# Designing a minibinder against a Bacillus toyonensis ABC transporter permease

The target was an ABC transporter permease from Bacillus toyonensis, or possibly one domain of it.

Target sequence: MADSTKASGFRALASFIQPVFASFPLKLMFMNVQFDLKKEYELPSTFVPKSGGVYTVSANAAFNPENLTKNSLVILNIHVNDILVATNNELFVSGMGTLIIEVNTIIQLKAKDRVEVFILALDNGRVFPASSSSSFMTSFQAIRSPSPL

Starting binder, 94 residues: MFSSESGRGMTRRERLEAKLEKLEEDLEDIEEFYKEASEQYKETEREADREDDPEERERLQLILDAFEILEKAFEEREKQLKERAREVRRLLRQ

This is the structural model for those sequences.
Amino acid sequence: MADSTKASGFRALASFIQPVFASFPLKLMFMNVQFDLKKEYELPSTFVPKSGGVYTVSANAAFNPENLTKNSLVILNIHVNDILVATNNELFVSGMGTLIIEVNTIIQLKAKDRVEVFILALDNGRVFPASSSSSFMTSFQAIRSPSPL
Amino acid sequence: MFSSESGRGMTRRERLEAKLEKLEEDLEDIEEFYKEASEQYKETEREADREDDPEERERLQLILDAFEILEKAFEEREKQLKERAREVRRLLRQ
């Protein structure tokens, strides 16, 4: 097995501002691949594992509503094959800085499953890009746990 | 009628007018987002034009392609909002 010792994992960062339209789910794009150990991340948005296993999958997004003077609800979701598998919601509070919303799951995946991240907001707003020094802003990552069998 | 505002919600007309105002504000936001995306596209084009590394130029081209995906989403969302606004205006004429 040519890659039997190579770990499975990736991390990709958002590269540009992505508008979020009120009540309209946006599939987030992460164009800046930091690493992708088994070439499992398909640009612009989709993690496609090459092997079955248990994966830790997480995403975070830096979000501001267009109107910073009122509270706004934001939801960040992970989908597998277009089915919601993880969700988190946060309230942007008037006067706060940029909201960082995070969603995580530990989930069994099959080879060729398609894992994607969606953001849904009550109000129009923006998702901001990240850089290597601010990767916590908007990123998508996964790692496979070792399987004893 | 001797009215108690505490026991009464918005009228049908008031709900429709508020919905239309929100839709019109959302359409204005979409126009602003278009301008912002266009500026990012142009900056990325300039960056790609001055980039000497072929691999980095290819990466910048992929980002330009991603902006095209974004443009299609803008067009679809704008279409949806315009249709909803048209319907609300029709209901207000009743």
């Amino acid at each position: 097995m040519a890659d039997s010792t190579k770990a499975s994992g990736f991390r990709a960062l958002a590269s540009f501002i992505q508008p979020v339209f009120a009540s309209f789910p946006l599939k987030l794009m992460f164009m800046n691949v930091q690493f992708d150990l088994k070439k499992e991340y398909e640009l612009p948005s989709t993690f496609v594992p090459k092997s079955g296993g248990v994966y830790t999958v997480s995403a975070n997004a830096a979000f501001n509503p267009e109107n910073l003077t009122k509270n706004s609800l934001v939801i960040l979701n992970i989908h597998v094959n277009d089915i919601l598998v993880a969700t988190n919601n946060e309230l942007f509070v008037s006067g706060m800085g940029t909201l960082i919303i995070e969603v995580n799951t530990i989930i069994q995946l099959k080879a060729k499953d398609r894992v994607e991240v969606f953001i849904l907001a009550l109000d129009n707003g923006r998702v901001f890009p990240a850089s290597s020094s601010s990767s916590f802003m908007t990123s998508f990552q996964a790692i496979r746990s070792p399987s004893p069998l | 009628m001797f009215s108690s505002e505490s026991g009464r919600g918005m009228t049908r007309r008031e709900r429709l007018e508020a919905k239309l105002e929100k839709l019109e504000e959302d359409l204005e936001d979409i126009e602003e987002f278009y301008k912002e995306a266009s500026e990012q596209y142009k900056e990325t084009e300039r960056e790609a034009d001055r980039e000497d590394d072929p691999e980095e130029r290819e990466r910048l081209q992929l980002i330009l392609d991603a902006f095209e995906i974004l443009e299609k989403a803008f067009e679809e969302r704008e279409k949806q909002l315009k249709e909803r606004a048209r319907e609300v205006r029709r209901l207000l004429r009743q």

The site spanned strands and loops, with a hydrophobic stretch (target Phe16, Pro19, Phe21, Phe24, Met29 and Met31) beside a polar patch (target Glu66, Asn124 and Arg126). Two binder helices faced it. Each step made replacements in the baseline, the best binder so far. All structures and binding outcomes here were computed, and none was measured in an assay.

## Step 1: Glu36Arg, Gln40Gly, Arg77Met

On helix 1, Glu36 formed a salt bridge with target Arg126, and Gln40 hydrogen-bonded to the backbone of target Ile17. On helix 2, Arg77 lay against target Phe21 and Phe24 and bonded to the backbone of target Ala22.

The binder bearing these replacements was predicted to engage the target far less tightly than the baseline did and was dropped. It had no reliable bound arrangement. Charge repulsion and lost hydrogen bonds may both have contributed.

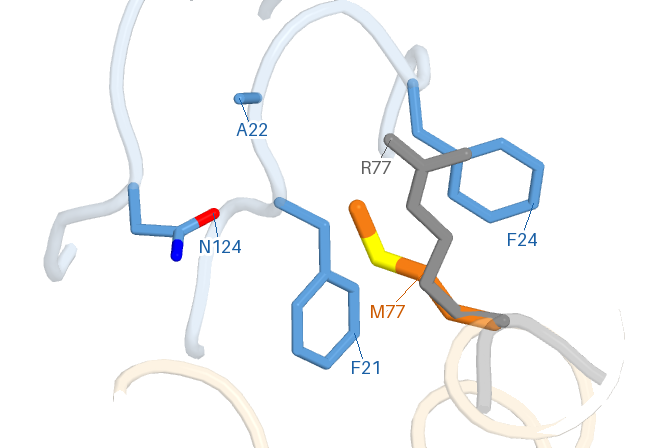
Arg77Met overlaid on the earlier pose, with the old side chain gray, the new one orange, and target Phe21, Ala22, Phe24 and Asn124 blue. Only one of the repeated predictions is pictured each time, with dashes for its possible hydrogen bonds; a bond that most other predictions lack is treated as absent in the text.

## Step 2: Lys22Arg, Gln40Arg, Arg77Ser

Lys22, on helix 1, had no lasting contact, while Gln40 and Arg77 both bonded to the target's backbone.

In this variant, the modelled bond with the target was far weaker, so the baseline stayed. The binder again could not be placed with confidence. Losing Gln40 or Arg77 was a plausible cause, though neither change was isolated.

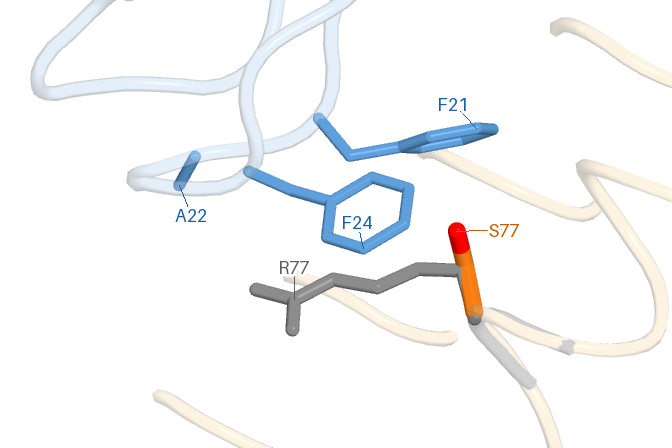
Arg77Ser overlaid on the earlier pose, with target Phe21, Ala22 and Phe24.

## Step 3: Phe74Ile

Phe74, on helix 2, rested on target Pro19 and Phe21.

By prediction, Phe74Ile probably improved binding, and it was carried forward. Isoleucine touched the same residues, so the contacts did not explain the gain. Its smaller, branched side chain may have fitted more easily.

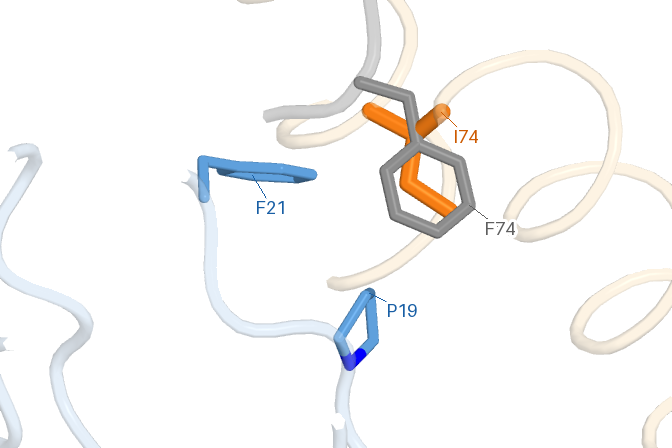
Phe74Ile with target Pro19 and Phe21.

## Step 4: Phe33Tyr, Leu62Asn, Phe67Leu

Phe33, on helix 1, sat among target Pro19, Phe21, Asn124 and Arg126. On helix 2, Leu62 grazed target Met31 and Leu43, and Phe67 met target Phe16.

All told, the variant was predicted to bind the target more strongly, and it became the baseline. Tyr33 kept the ring's contacts and added hydrogen bonds to target Glu66 and the backbone of target Gly125. Asn62 settled against target Leu43, and Leu67 stayed on target Phe16. The hydroxyl likely suited the polar patch, but the gain belonged to all three replacements together.

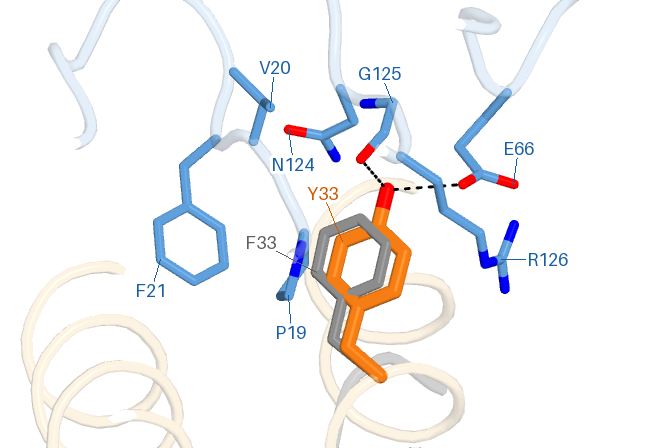
Phe33Tyr with target Pro19, Phe21, Glu66, Asn124, Gly125 and Arg126.

## Step 5: Lys22Arg

Lys22 still had no regular partner on the target.

For the Lys22Arg variant, the computed affinity held steady, and lysine was retained. Arg22 only brushed target Asp123. This suggested that the other replacements had driven the decline in step 2.

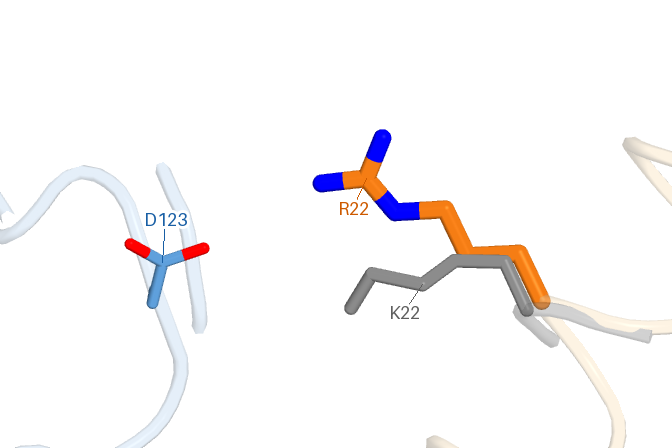
Lys22Arg with target Asp123.

## Step 6: Tyr33Arg, Ile63Leu, Leu67Gln

Tyr33 hydrogen-bonded to target Glu66 and Gly125. On helix 2, Ile63 touched target Phe16 and Met31, and Leu67 touched target Phe16.

The binder bearing these replacements was expected to engage the target less tightly than the baseline did and was set aside. Arg33 formed a salt bridge with target Glu66, but lost the bond to target Gly125 and sat near the like-charged target Arg126. Leu63 and Gln67 kept their partners, while binder Glu36 stopped packing against target Arg126. Repulsion, or a polar amide against a hydrophobic ring, may have outweighed the new bridge.

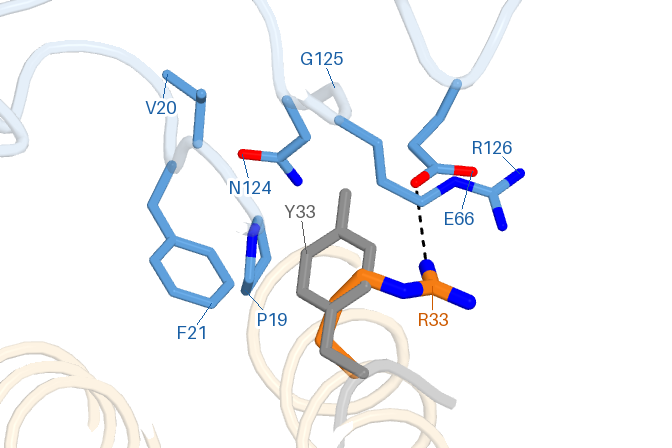
Tyr33Arg with target Pro19, Phe21, Glu66, Asn124, Gly125 and Arg126.

## Step 7: Glu36Gln, Gln40Ile, Leu67Val

Glu36 paired with target Arg126 and touched target Ile17, whose backbone bonded to Gln40. Both Gln40 and Leu67 lay against target Phe16.

In this variant, the predicted bond with the target was far weaker, and the baseline stood. No dependable complex emerged. Neutral glutamine cannot form a salt bridge, isoleucine's side chain cannot hydrogen-bond, and valine is shorter than leucine, so any of the three could have mattered.

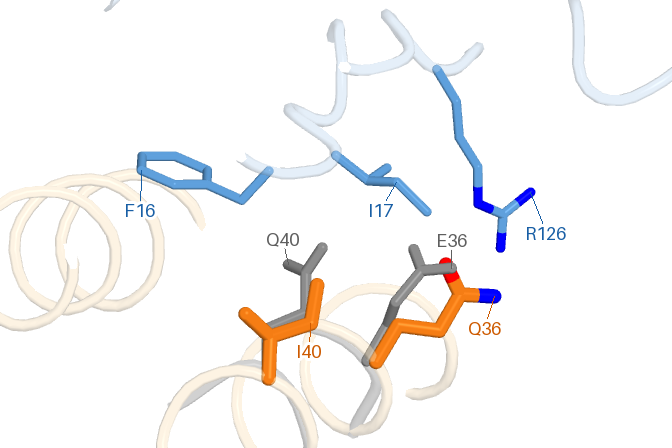
Gln40Ile and Glu36Gln overlaid on the earlier pose, with target Phe16, Ile17 and Arg126.

## Step 8: Ser6Gln

Ser6 lay in a binder loop without persistent target contact.

As modelled, Ser6Gln probably made no difference to binding, and it was not kept. Glutamine found no partner either, presumably being too far from the site.

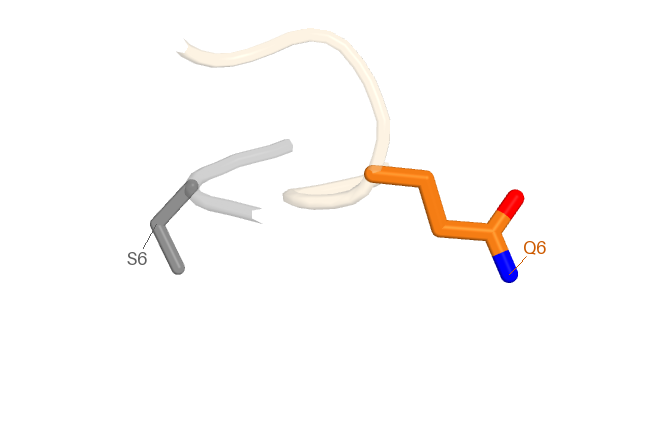
Ser6Gln, with the old binder overlaid on the new pose and no target residue near enough to draw.

## Step 9: Lys42Arg

Lys42, on helix 1, made no consistent contact with the target.

All told, the Lys42Arg variant was predicted to bind about as strongly, leaving the baseline unchanged. Arginine preserved the charge and also stayed off the target. Binder Leu70 gained a contact with target Met29, without evident benefit.

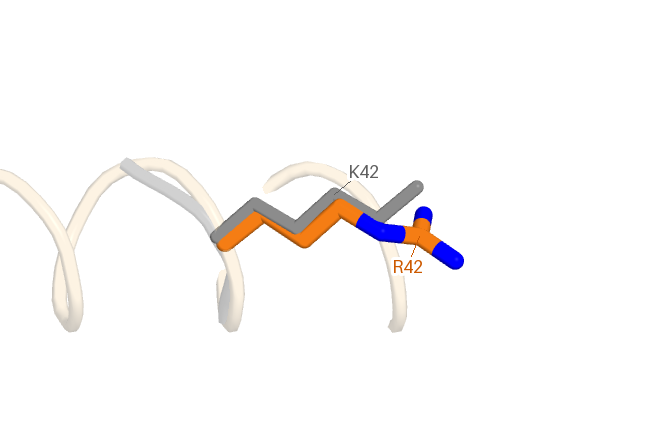
Lys42Arg, with no target residue near enough to draw.

## Step 10: Ile30Leu

Ile30, on helix 1, leaned on target Phe21.

The binder bearing Ile30Leu was computed to engage the target about as tightly as the baseline did and was not adopted. Leucine kept that contact, although binder Gln40 no longer packed against target Ile17. Either aliphatic shape seemed adequate.

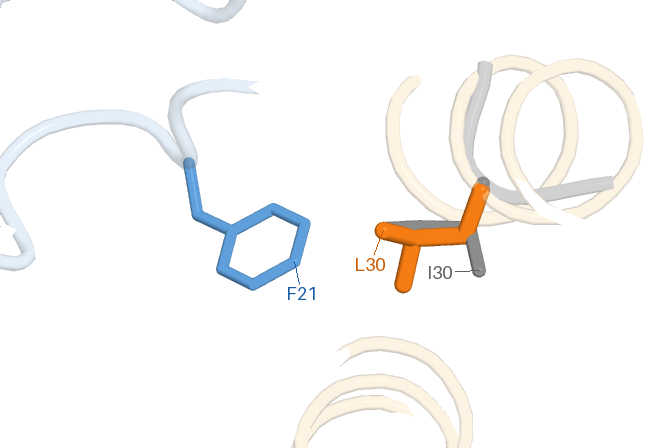
Ile30Leu with target Phe21.

## Step 11: Ala73Ile, Ile74Ala, Arg77Glu

All three helix 2 residues met target Phe21, Ala73 only lightly, and Ile74 also covered target Pro19.

In this variant, the modelled bond with the target was far weaker, and it was discarded. All three new residues touched target Phe21, but Ala74 no longer reached target Pro19. Binder Tyr33 lost target Phe21 and Glu66, while binder Leu70 gained target Gln18 and Met29. Redistributing bulk and reversing a charge may have shifted the binder.

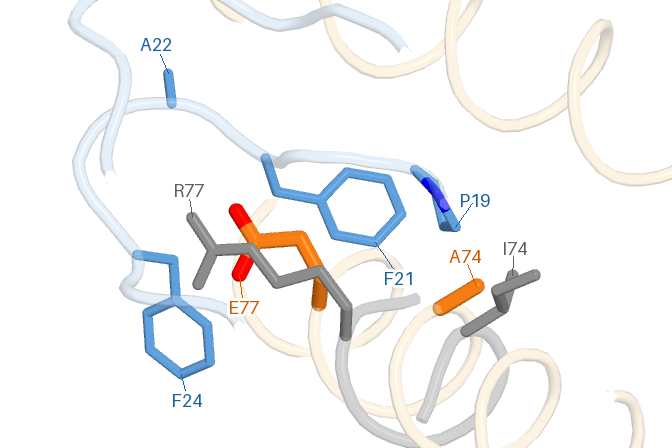
Arg77Glu and Ile74Ala with target Pro19, Phe21, Ala22 and Phe24.

## Step 12: Leu70Phe

Leu70, on helix 2, nestled against target Phe16 and Pro19.

By prediction, Leu70Phe probably impaired binding severely, so leucine stayed. The ring kept both partners and added target Gln18, Leu26 and Met29, but binder Tyr33 lost contact with target Arg126. Despite its wider reach, the bulkier side chain may have kept the helices from seating well.

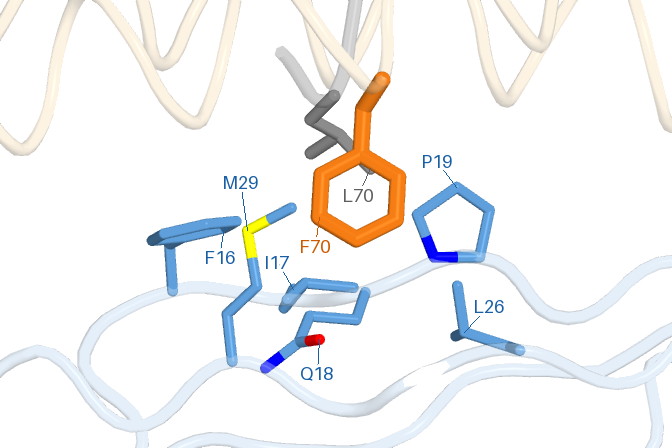
Leu70Phe with target Phe16, Ile17, Gln18, Pro19, Leu26 and Met29.

## Step 13: Ala73Ser

Ala73 only skimmed target Phe21.

For the Ala73Ser variant, the predicted affinity held steady, and alanine was retained. Serine made the same faint contact, suggesting that a small side chain here could be polar or nonpolar.

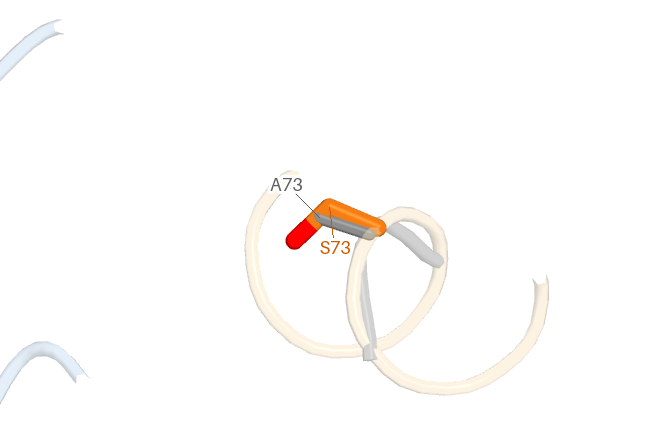
Ala73Ser, with no target residue near enough to draw.

## Step 14: Ile69Leu

Ile69, on helix 2, rested against target Met29.

All told, the Ile69Leu variant was expected to bind much as before, and the baseline remained. Leucine only grazed target Met29 and Pro44, so close packing here appeared to matter little.

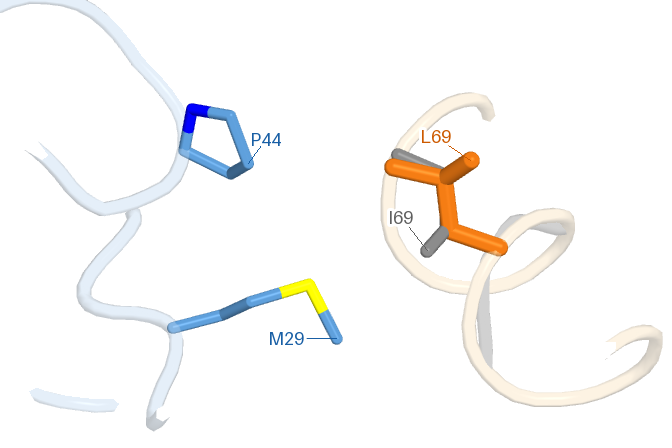
Ile69Leu with target Met29 and Pro44.

## Step 15: Asp26Ser, Asp29Leu

Both helix 1 aspartates hydrogen-bonded to target Asn124, and Asp29 also pressed against the like-charged target Glu66.

For this variant, the computed affinity improved, and it became the baseline. Ser26 kept the hydrogen bond, and Leu29 lay against target Glu66 and Asn124. Binder Lys22 gained a salt bridge with target Asp123 and a bond to the backbone of target Leu122, while binder Glu32 paired with target Arg126. Shedding negative charge near the target's acids likely helped, though neither replacement was tested alone.

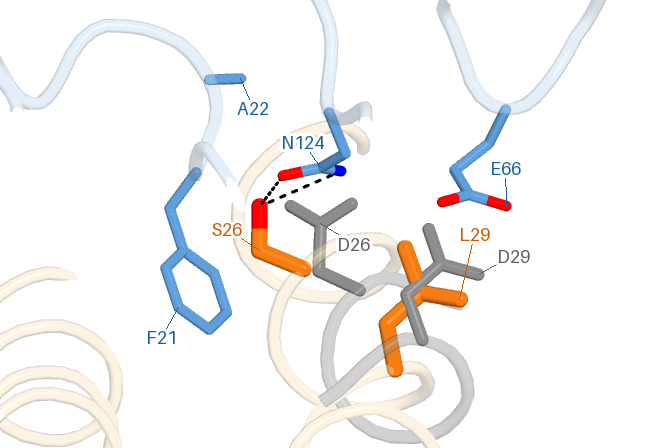
Asp29Leu and Asp26Ser with target Phe21, Ala22, Glu66 and Asn124.

## The resulting design

The best design came from step 15 and carried Asp26Ser, Asp29Leu, Phe33Tyr, Leu62Asn, Phe67Leu and Phe74Ile. It was predicted to bind far more strongly than the starting binder, with a confidently modelled interface.

Final sequence: MFSSESGRGMTRRERLEAKLEKLEESLELIEEYYKEASEQYKETEREADREDDPEERERLQNILDALEILEKAIEEREKQLKERAREVRRLLRQ

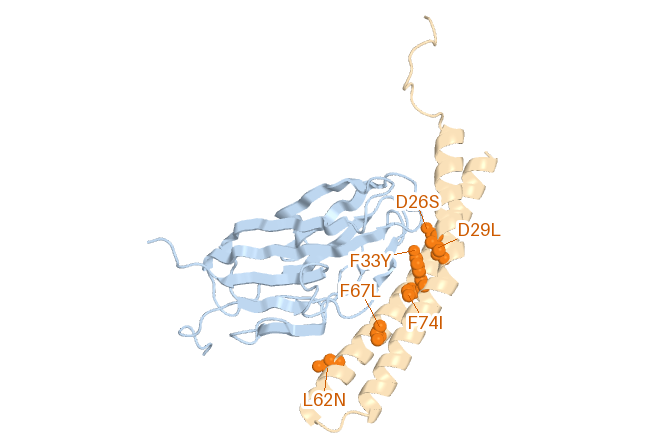
The final complex, with the target pale blue, the binder pale orange, and side chains that differ from the start as orange spheres.

## What this target wants from a binder

Along the hydrophobic stretch, the predictions favored medium-sized aliphatic side chains: binder Leu67 and Leu70 on target Phe16, Ile74 on target Pro19, and isoleucine or leucine at position 30 on target Phe21. At the polar patch, they favored designs with Tyr33, which combined ring packing with hydrogen bonds, and with uncharged Ser26 and Leu29.

The favored designs also retained Glu36 opposite target Arg126, Gln40 at the backbone of target Ile17, and Arg77 across target Phe21 and Phe24. Every variant that altered these fared far worse, although always with several replacements at once.

The clearest thing to avoid was phenylalanine at binder position 70. Combinations containing arginine at 33, glutamine or valine at 67, or alanine at 74 were also disfavored. The mild single replacements at 6, 22, 42, 69 and 73 left predicted binding about the same.